# Side-chain replacements in a nanobody designed against flavin reductase

The target was flavin reductase, possibly a single domain of it: MTLDFIRLQKSNVSTAINLGYKLEEIYDMTDDPAVKAALAELAEDIYEDITGIYDEIEGEIEGVYNAMDR

The starting nanobody, numbered sequentially rather than by an antibody scheme: DVQLQESGGGLVQAGGSLRLSCAASGSISSIDYMGWWRQAPGKEREFVARINSRGSIKLADSVKGRFTISIDSAENTLALQMNRLKPEDTAVYYCFALDSGFYWGQGTQVTVSS

Folding the sequences together gives this model.
């Protein structure tokens, strides 16, 4: 596991969290149901991105552990 | 604010193709999300496709394998390539962008005749 991998995952998580806060703010400010539906769709994408990041981290850790033959 | 202008709509026979474009007033590469929703007469808007600033793409199940979404950074446009069109694809297609706020375009009509 390299420093470049850690920095990339930290950046990806920070981006996803900040987008989530932005979506929540816009959602609370609008009365347009079409905008609300679109924001809900994008919120699902952010959740899937976060889940995917955790899966990559878990896979990297598992690979290191298996290489140590434990 | 981001201003969006759709183009490329029209009448096409079933099985045909159309390419929609969405021109943006700001740099398209810095926008968090862009994509397309559509609205058939008497129905609510439904998701079609989106792309994010990292290049990640999502398509609605009903259009997978037929539609392709892309960004042309040189033209500063979002594109939707629509192939093997069906009468069920008939709708007003709206471009959207998420940046400082959520913005819709004015829509472009796509009509697919049997």
């Amino acid at each position: 596991m390299t420093l470049d991998f850690i920095r990339l995952q930290k950046s990806n998580v920070s981006t996803a969290i900040n987008l989530g806060y932005k979506l929540e703010e816009i959602y609370d400010m609008t009365d347009d149901p079409a905008v609300k539906a679109a924001l809900a769709e994008l919120a699902e994408d952010i959740y899937e991105d976060i889940t995917g990041i955790y899966d990559e981290i878990e896979g990297e850790i598992e690979g290191v552990y298996n290489a140590m033959d434990r | 604010d981001v201003q969006l202008q759709e183009s490329g709509g029209g009448l096409v026979q079933a099985g045909g193709s159309l390419r929609l474009s969405c021109a943006a007033s700001g740099s398209i590469s810095s926008i968090d999300y862009m994509g397309w929703w559509r609205q058939a007469p008497g129905k609510e808007r439904e998701f079609v496709a989106r792309i994010n600033s990292r290049g990640s793409i999502k398509l609605a199940d009903s259009v997978k394998g037929r539609f392709t979404i892309s960004i042309d950074s040189a033209e500063n446009t979002l594109a939707l390539q629509m192939n093997r069109l069906k009468p069920e694809d008939t709708a007003v297609y709206y471009c959207f962008a998420l940046d400082s706020g959520f913005y819709w375009g004015q829509g472009t009509q796509v009509t697919v005749s049997s």

All structures and outcomes were computed rather than measured, with each effect drawn from a comparison of predicted interfaces.

## p.Ser56Lys + p.Leu98Tyr

This variant was predicted to bind more tightly than the starting design. In CDR2, Ser56 had made no stable contact, whereas Lys56 formed salt bridges with the target's Asp45, Glu48 and Asp49. In CDR3, Tyr98 kept leucine's contacts with target Leu23 and Leu42, added Leu19, Ile26 and Leu39, and hydrogen-bonded to the target backbone.

The binder lost its links to target Lys22, among other shifts. Either replacement could have outweighed that, and both entered the baseline, the best design so far.

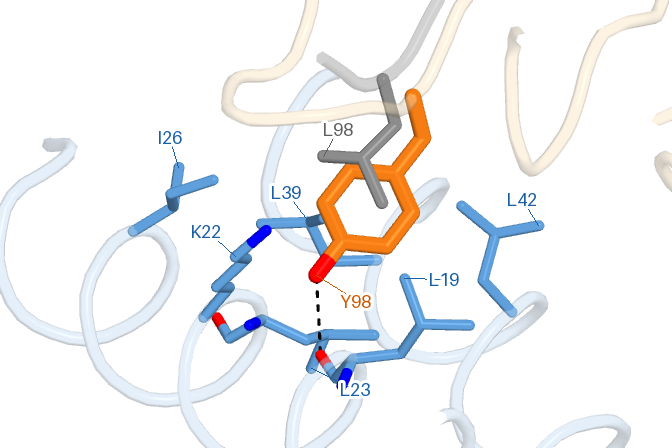
The p.Leu98Tyr replacement near target Leu19, Leu23, Ile26, Leu39 and Leu42, with the old side chain gray, the new one orange and target residues blue. In every panel, a dashed line is a polar contact in that particular model; the discussion ignores those that don't recur across predictions.

## p.Tyr33Trp

This replacement made the binder stickier in the model. Tyr33, in CDR1, had rested against the target's Leu42, Asp45 and Ile46 and hydrogen-bonded to Asp45. Tryptophan preserved all of this and reached Leu19 and Leu23, while the binder's Asn52 gained a hydrogen bond to Asp45. The larger ring probably covered more hydrophobic surface while still offering a hydrogen-bond donor. Trp33 joined the baseline.

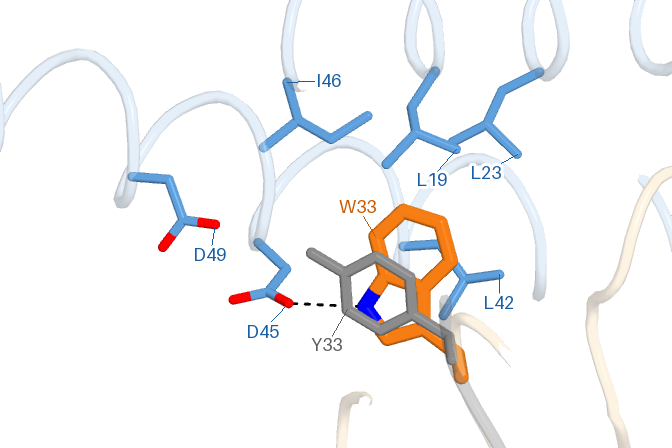
The p.Tyr33Trp replacement beside target Leu19, Leu23, Leu42, Asp45 and Ile46.

## p.Lys56Tyr

Taking on p.Lys56Tyr brought a large predicted loss of binding. The model found no reliable docking position, so there were no new contacts to inspect. Neutral tyrosine could not reproduce lysine's salt bridges to target Asp45, Glu48 and Asp49, a likely cause. Lys56 stayed.

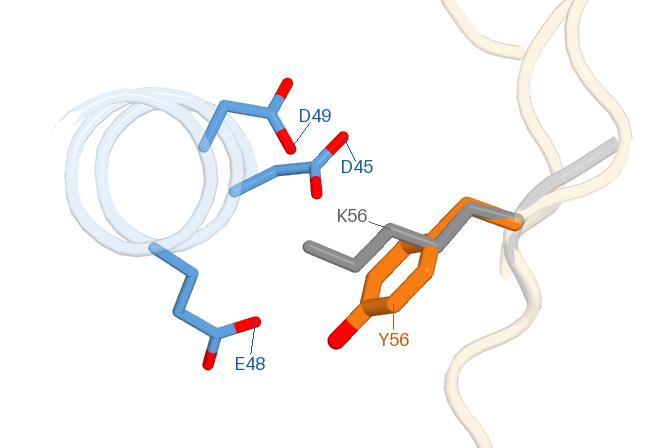
The p.Lys56Tyr variant overlaid on the earlier pose, near target Asp45, Glu48 and Asp49.

## p.Trp33Ile + p.Tyr98Leu + p.Ser100Asp

Carrying these replacements, the binder was predicted to be severely impaired relative to the baseline, and its placement became uncertain. Two aromatic rings that had covered the target's leucines gave way to smaller side chains, and isoleucine could not supply the hydrogen bond to target Asp45. Ser100, in CDR3, had only grazed target Ile26. The effects could not be separated, and none of the replacements was kept.

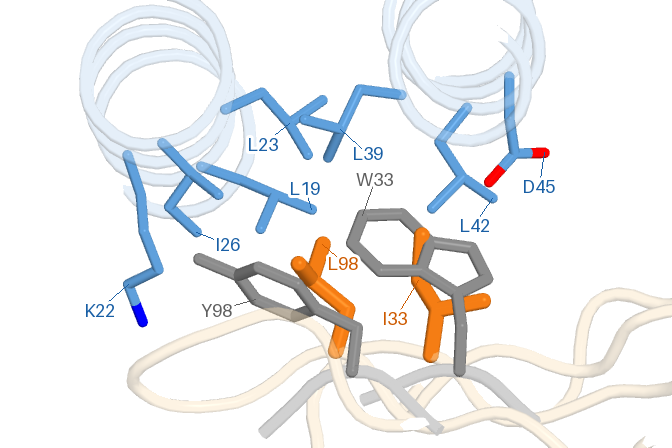
The p.Trp33Ile and p.Tyr98Leu replacements near target Leu19, Leu23, Ile26, Leu42 and Asp45.

## p.Asp32Val + p.Arg50Tyr

With this pair, predicted binding weakened sharply, and no trustworthy complex emerged. The binder's Asp32, in CDR1, had only brushed target Leu19, but Arg50, in CDR2, had formed salt bridges with target Glu41 and Asp45. Losing that charge seemed the likelier cause, though valine may have contributed. The baseline stood.

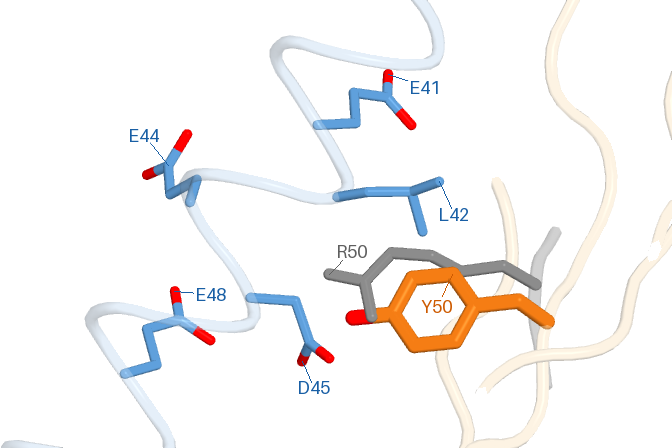
The p.Arg50Tyr replacement facing target Glu41, Leu42 and Asp45.

## p.Asp32Asn

This variant was expected to bind about as tightly as the baseline. The binder's Asp32 had made only marginal contact with target Leu19, and asparagine made no lasting contact at all. The negative charge apparently mattered little in this setting, and aspartate was retained.

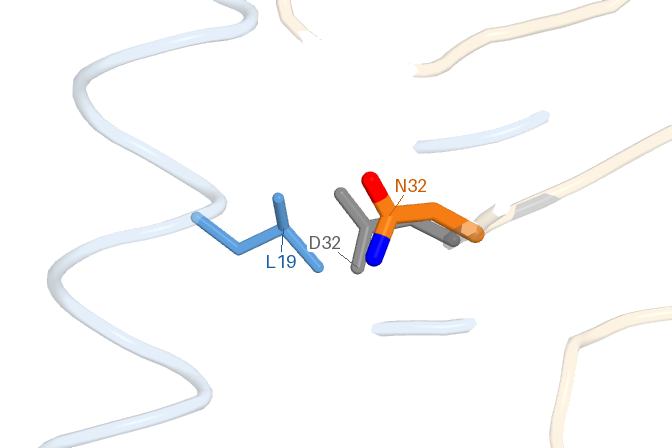
The p.Asp32Asn replacement near target Leu19.

## p.Trp33Arg + p.Lys56Asn + p.Phe96Trp

These replacements left the modelled binder far less sticky, with no settled orientation. Arginine put a charge where Trp33 had met hydrophobic target residues, asparagine removed the charge behind Lys56's salt bridges, and tryptophan added bulk where Phe96, in CDR3, had touched target Leu42. Any of these could have hurt, and all were discarded.

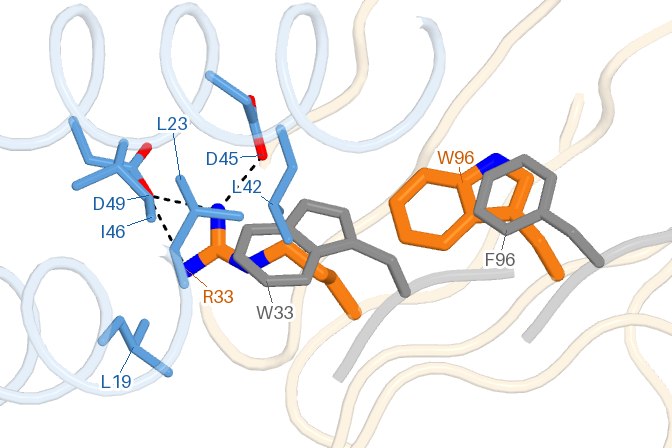
The p.Trp33Arg and p.Phe96Trp replacements near target Leu19, Leu23, Leu42, Asp45 and Ile46.

## p.Asp32Glu + p.Lys56Leu

Adopting this pair produced a steep drop in computed binding, and the binder could not be placed reliably. Glutamate conserved the charge at a peripheral binder position, while leucine offered only hydrocarbon to target Asp45, Glu48 and Asp49. Given the tyrosine result at position 56, losing lysine was the stronger suspect. Neither replacement was kept.

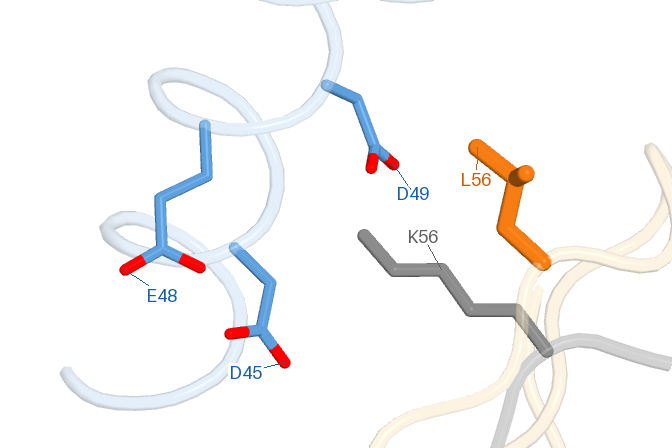
The p.Lys56Leu replacement opposite target Asp45, Glu48 and Asp49.

## p.Asn52Lys + p.Lys56Asn + p.Gly101Met

Carrying this set, the binder fell far below the baseline in predicted binding. In CDR2, Lys52 traded asparagine's hydrogen bond for salt bridges with target Asp45 and Asp49, but Asn56 held no stable contact. Met101, in CDR3, only skimmed target Ile26, as glycine had.

The binder's Lys58 gained a salt bridge to target Glu48, while Arg50 lost its bridge to Glu41 and Arg54 its bridge to Asp49. The placement of positive charge therefore seemed to matter, beyond its total amount. The baseline was unchanged.

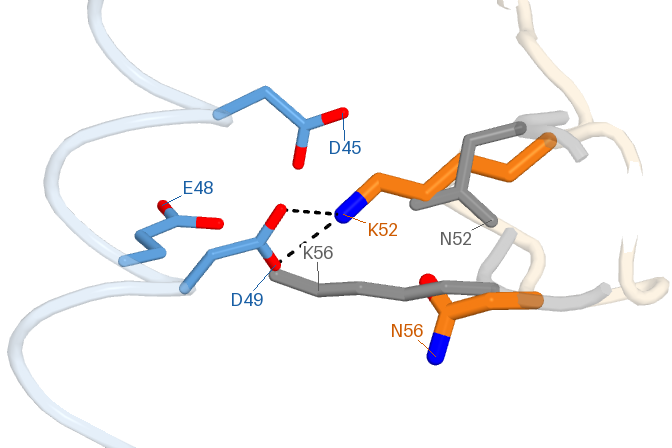
The p.Asn52Lys and p.Lys56Asn replacements beside target Asp45, Glu48 and Asp49.

## p.Arg50Lys + p.Lys56Arg + p.Tyr98Glu

With these replacements, modelled binding weakened greatly, and the docking was inconclusive. The CDR2 swaps preserved charge but altered the reach and geometry available for salt bridges. Glu98 put an acid where tyrosine had met target Leu23, Ile26, Leu39 and Leu42. Burying a charge there would probably be costly, though the swaps could not be cleared. All were dropped.

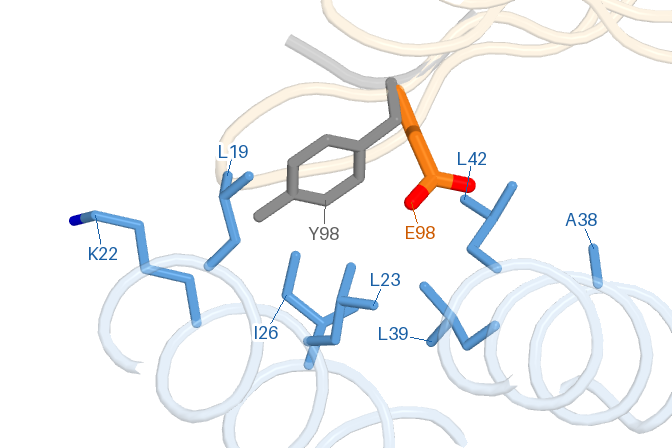
The p.Tyr98Glu replacement laid onto the earlier pose, near target Leu23, Ile26, Leu39 and Leu42.

## p.Ser100Asn

This variant was predicted to bind about as well as the baseline. Serine had grazed target Ile26, and asparagine grazed Lys22 instead. Exchanging small polar residues at the edge of the interface apparently changed little, and Ser100 remained.

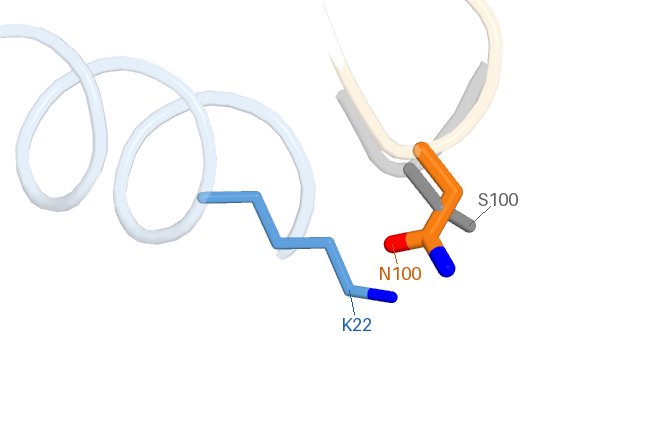
The p.Ser100Asn replacement near target Lys22.

## p.Lys58Asn

This replacement rendered the binder much less sticky in the prediction, leaving no credible bound arrangement. Lys58, in CDR2, had formed a salt bridge with target Glu41, which the shorter, neutral asparagine could not do. The result suggested that this modest-looking contact helped anchor the binder, and lysine stayed.

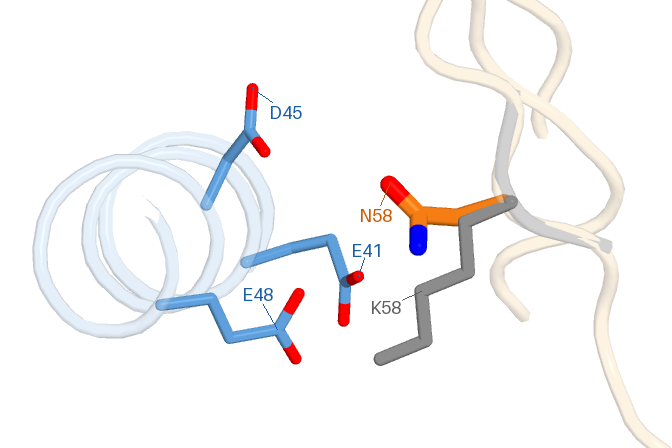
The p.Lys58Asn variant superimposed on the earlier pose, near target Glu41, Asp45 and Glu48.

## p.Trp33Ser + p.Asn52His

Taking on this pair meant a large loss of expected binding, with the binder's position unresolved. Serine was too small to span the target leucines and Ile46 that Trp33 had covered, and histidine may have disturbed Asn52's hydrogen bond to target Asp45. The lost ring was a plausible but unproven cause. Both replacements were set aside.

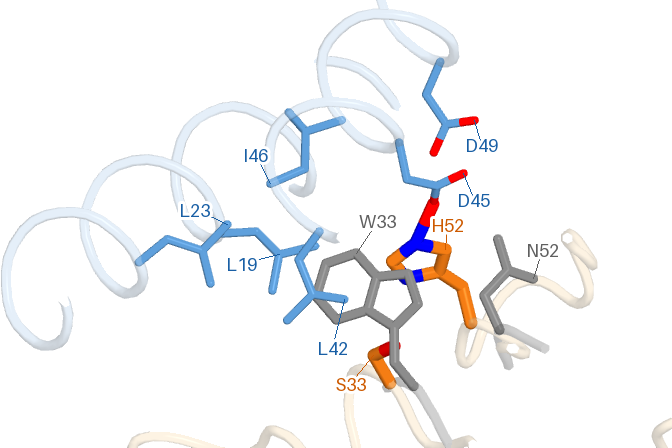
The p.Trp33Ser and p.Asn52His replacements near target Leu19, Leu23, Leu42, Asp45 and Ile46.

## p.Arg54Lys + p.Phe96Tyr + p.Tyr98Leu

Carrying these replacements, the binder improved on the baseline in predicted binding. In CDR2, Lys54 gave up arginine's salt bridge to target Asp49. Tyr96 touched target Leu42 as phenylalanine had, and the restored Leu98 kept Ile26 and Leu42 but lost Leu23 and Leu39.

Elsewhere, the binder's Asp32 regained contact with target Leu19 and its salt bridge to Lys22, and Arg50 settled against Glu41, while Phe102 lost some hydrophobic contact. These mixed shifts did not clearly explain the gain, but tyrosine at position 98 was evidently dispensable here. All three replacements entered the baseline.

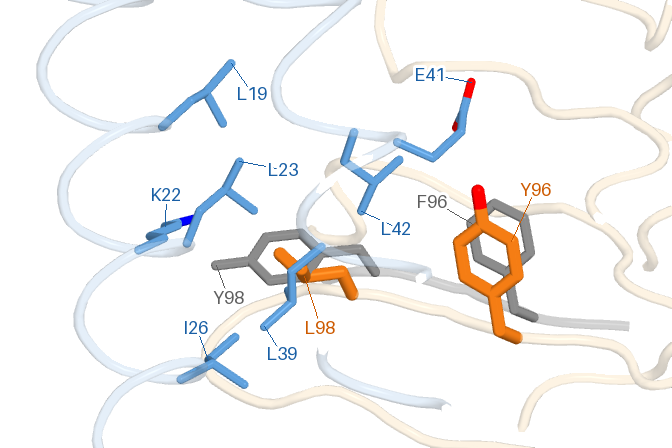
The p.Phe96Tyr and p.Tyr98Leu replacements near target Leu23, Ile26, Leu39 and Leu42.

## p.Lys54Leu + p.Gly101His + p.Phe102Arg

With this combination, computed binding fell sharply, and no dependable complex formed. Lys54 and Gly101 had contributed little direct contact, whereas Phe102, in CDR3, had lain against target Val35 and Ala38. Arginine probably suited that nonpolar surface poorly, although losing lysine's charge or glycine's flexibility could also have mattered. None was retained.

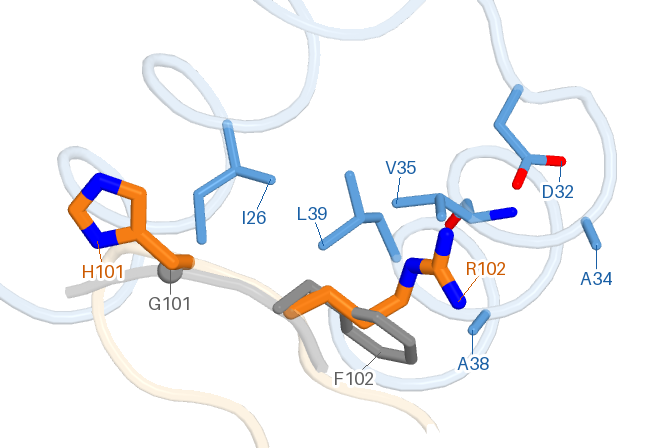
The p.Gly101His and p.Phe102Arg replacements overlaid on the earlier pose, near target Ile26, Val35 and Ala38.

## p.Arg50Phe

This variant was predicted to bind far less tightly than the baseline and could not be docked convincingly. Arg50 had both leaned on and formed salt bridges with target Glu41 and Asp45. Phenylalanine offered bulk without charge, as tyrosine had earlier, suggesting that a neutral ring could not stand in for those bridges. Arg50 stayed.

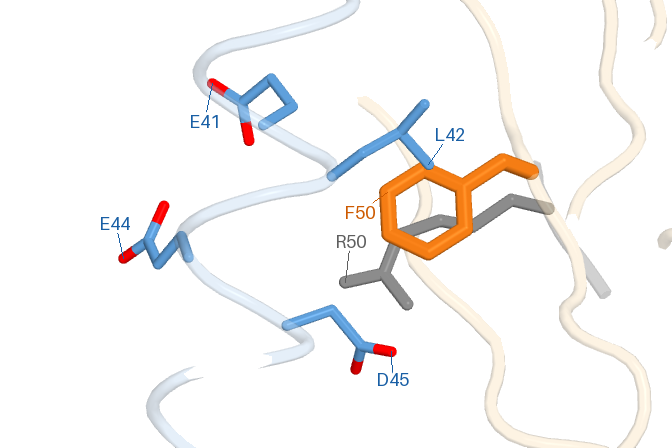
The p.Arg50Phe replacement facing target Glu41, Leu42 and Asp45.

## p.Tyr96Arg + p.Ser100Thr

This pair made the modelled binder far less sticky, and its orientation was left in doubt. Arginine replaced a ring resting on target Leu42, while threonine made a small change at a position that had only brushed Ile26. A charge against leucine seemed the more probable problem, though it was not tested alone. The baseline held.

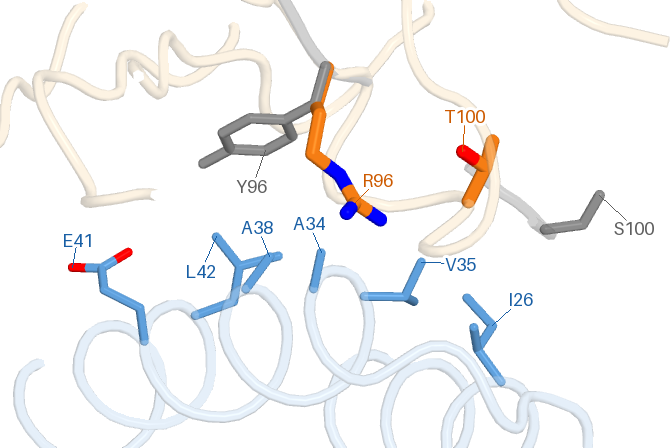
The p.Tyr96Arg and p.Ser100Thr replacements laid onto the earlier pose, near target Ile26, Glu41 and Leu42.

## The final design

The best design overall carried p.Tyr33Trp + p.Arg54Lys + p.Ser56Lys + p.Phe96Tyr, with position 98 back at leucine. It was predicted to bind far better than the start, with moderate confidence in its interface.

Its sequence: DVQLQESGGGLVQAGGSLRLSCAASGSISSIDWMGWWRQAPGKEREFVARINSKGKIKLADSVKGRFTISIDSAENTLALQMNRLKPEDTAVYYCYALDSGFYWGQGTQVTVSS

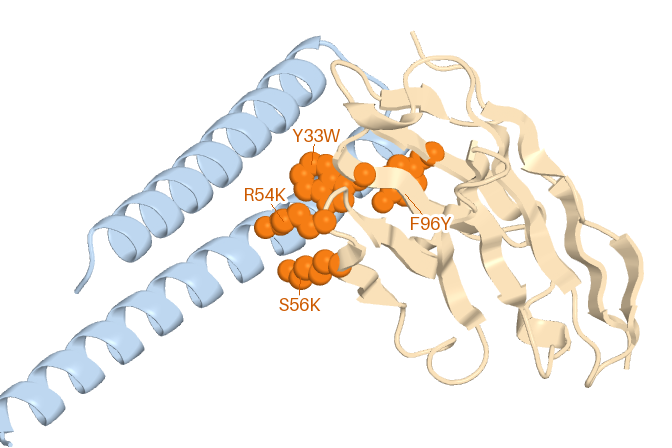
The final complex, with the target pale blue, the binder pale orange and side chains that differ from the start as orange spheres.

## What this target wants from a binder

The predictions favored positive charge facing the target's helical run of acids: binder Arg50 against Glu41 and Asp45, Lys56 against Asp45, Glu48 and Asp49, and Lys58 against Glu41. Binder Asn52 added a hydrogen bond to Asp45.

On the neighbouring hydrophobic surface, they favored tryptophan at binder position 33, spanning target Leu19, Leu23, Leu42 and Ile46 while hydrogen-bonding to Asp45. The better designs also had an aromatic ring at 96, leucine or tyrosine at 98, and Phe102. The framework's Trp37, Arg45, Phe47 and Trp104 covered the target from Ala34 to Glu41 but were never varied. Binder positions 32 and 100 each tolerated asparagine.

The predictions argued most directly against neutral replacements at binder positions 50, 56 and 58. Shrinking Trp33, or placing a charge at 33, 96, 98 or 102, also looked worth avoiding, although that evidence came only from combined replacements.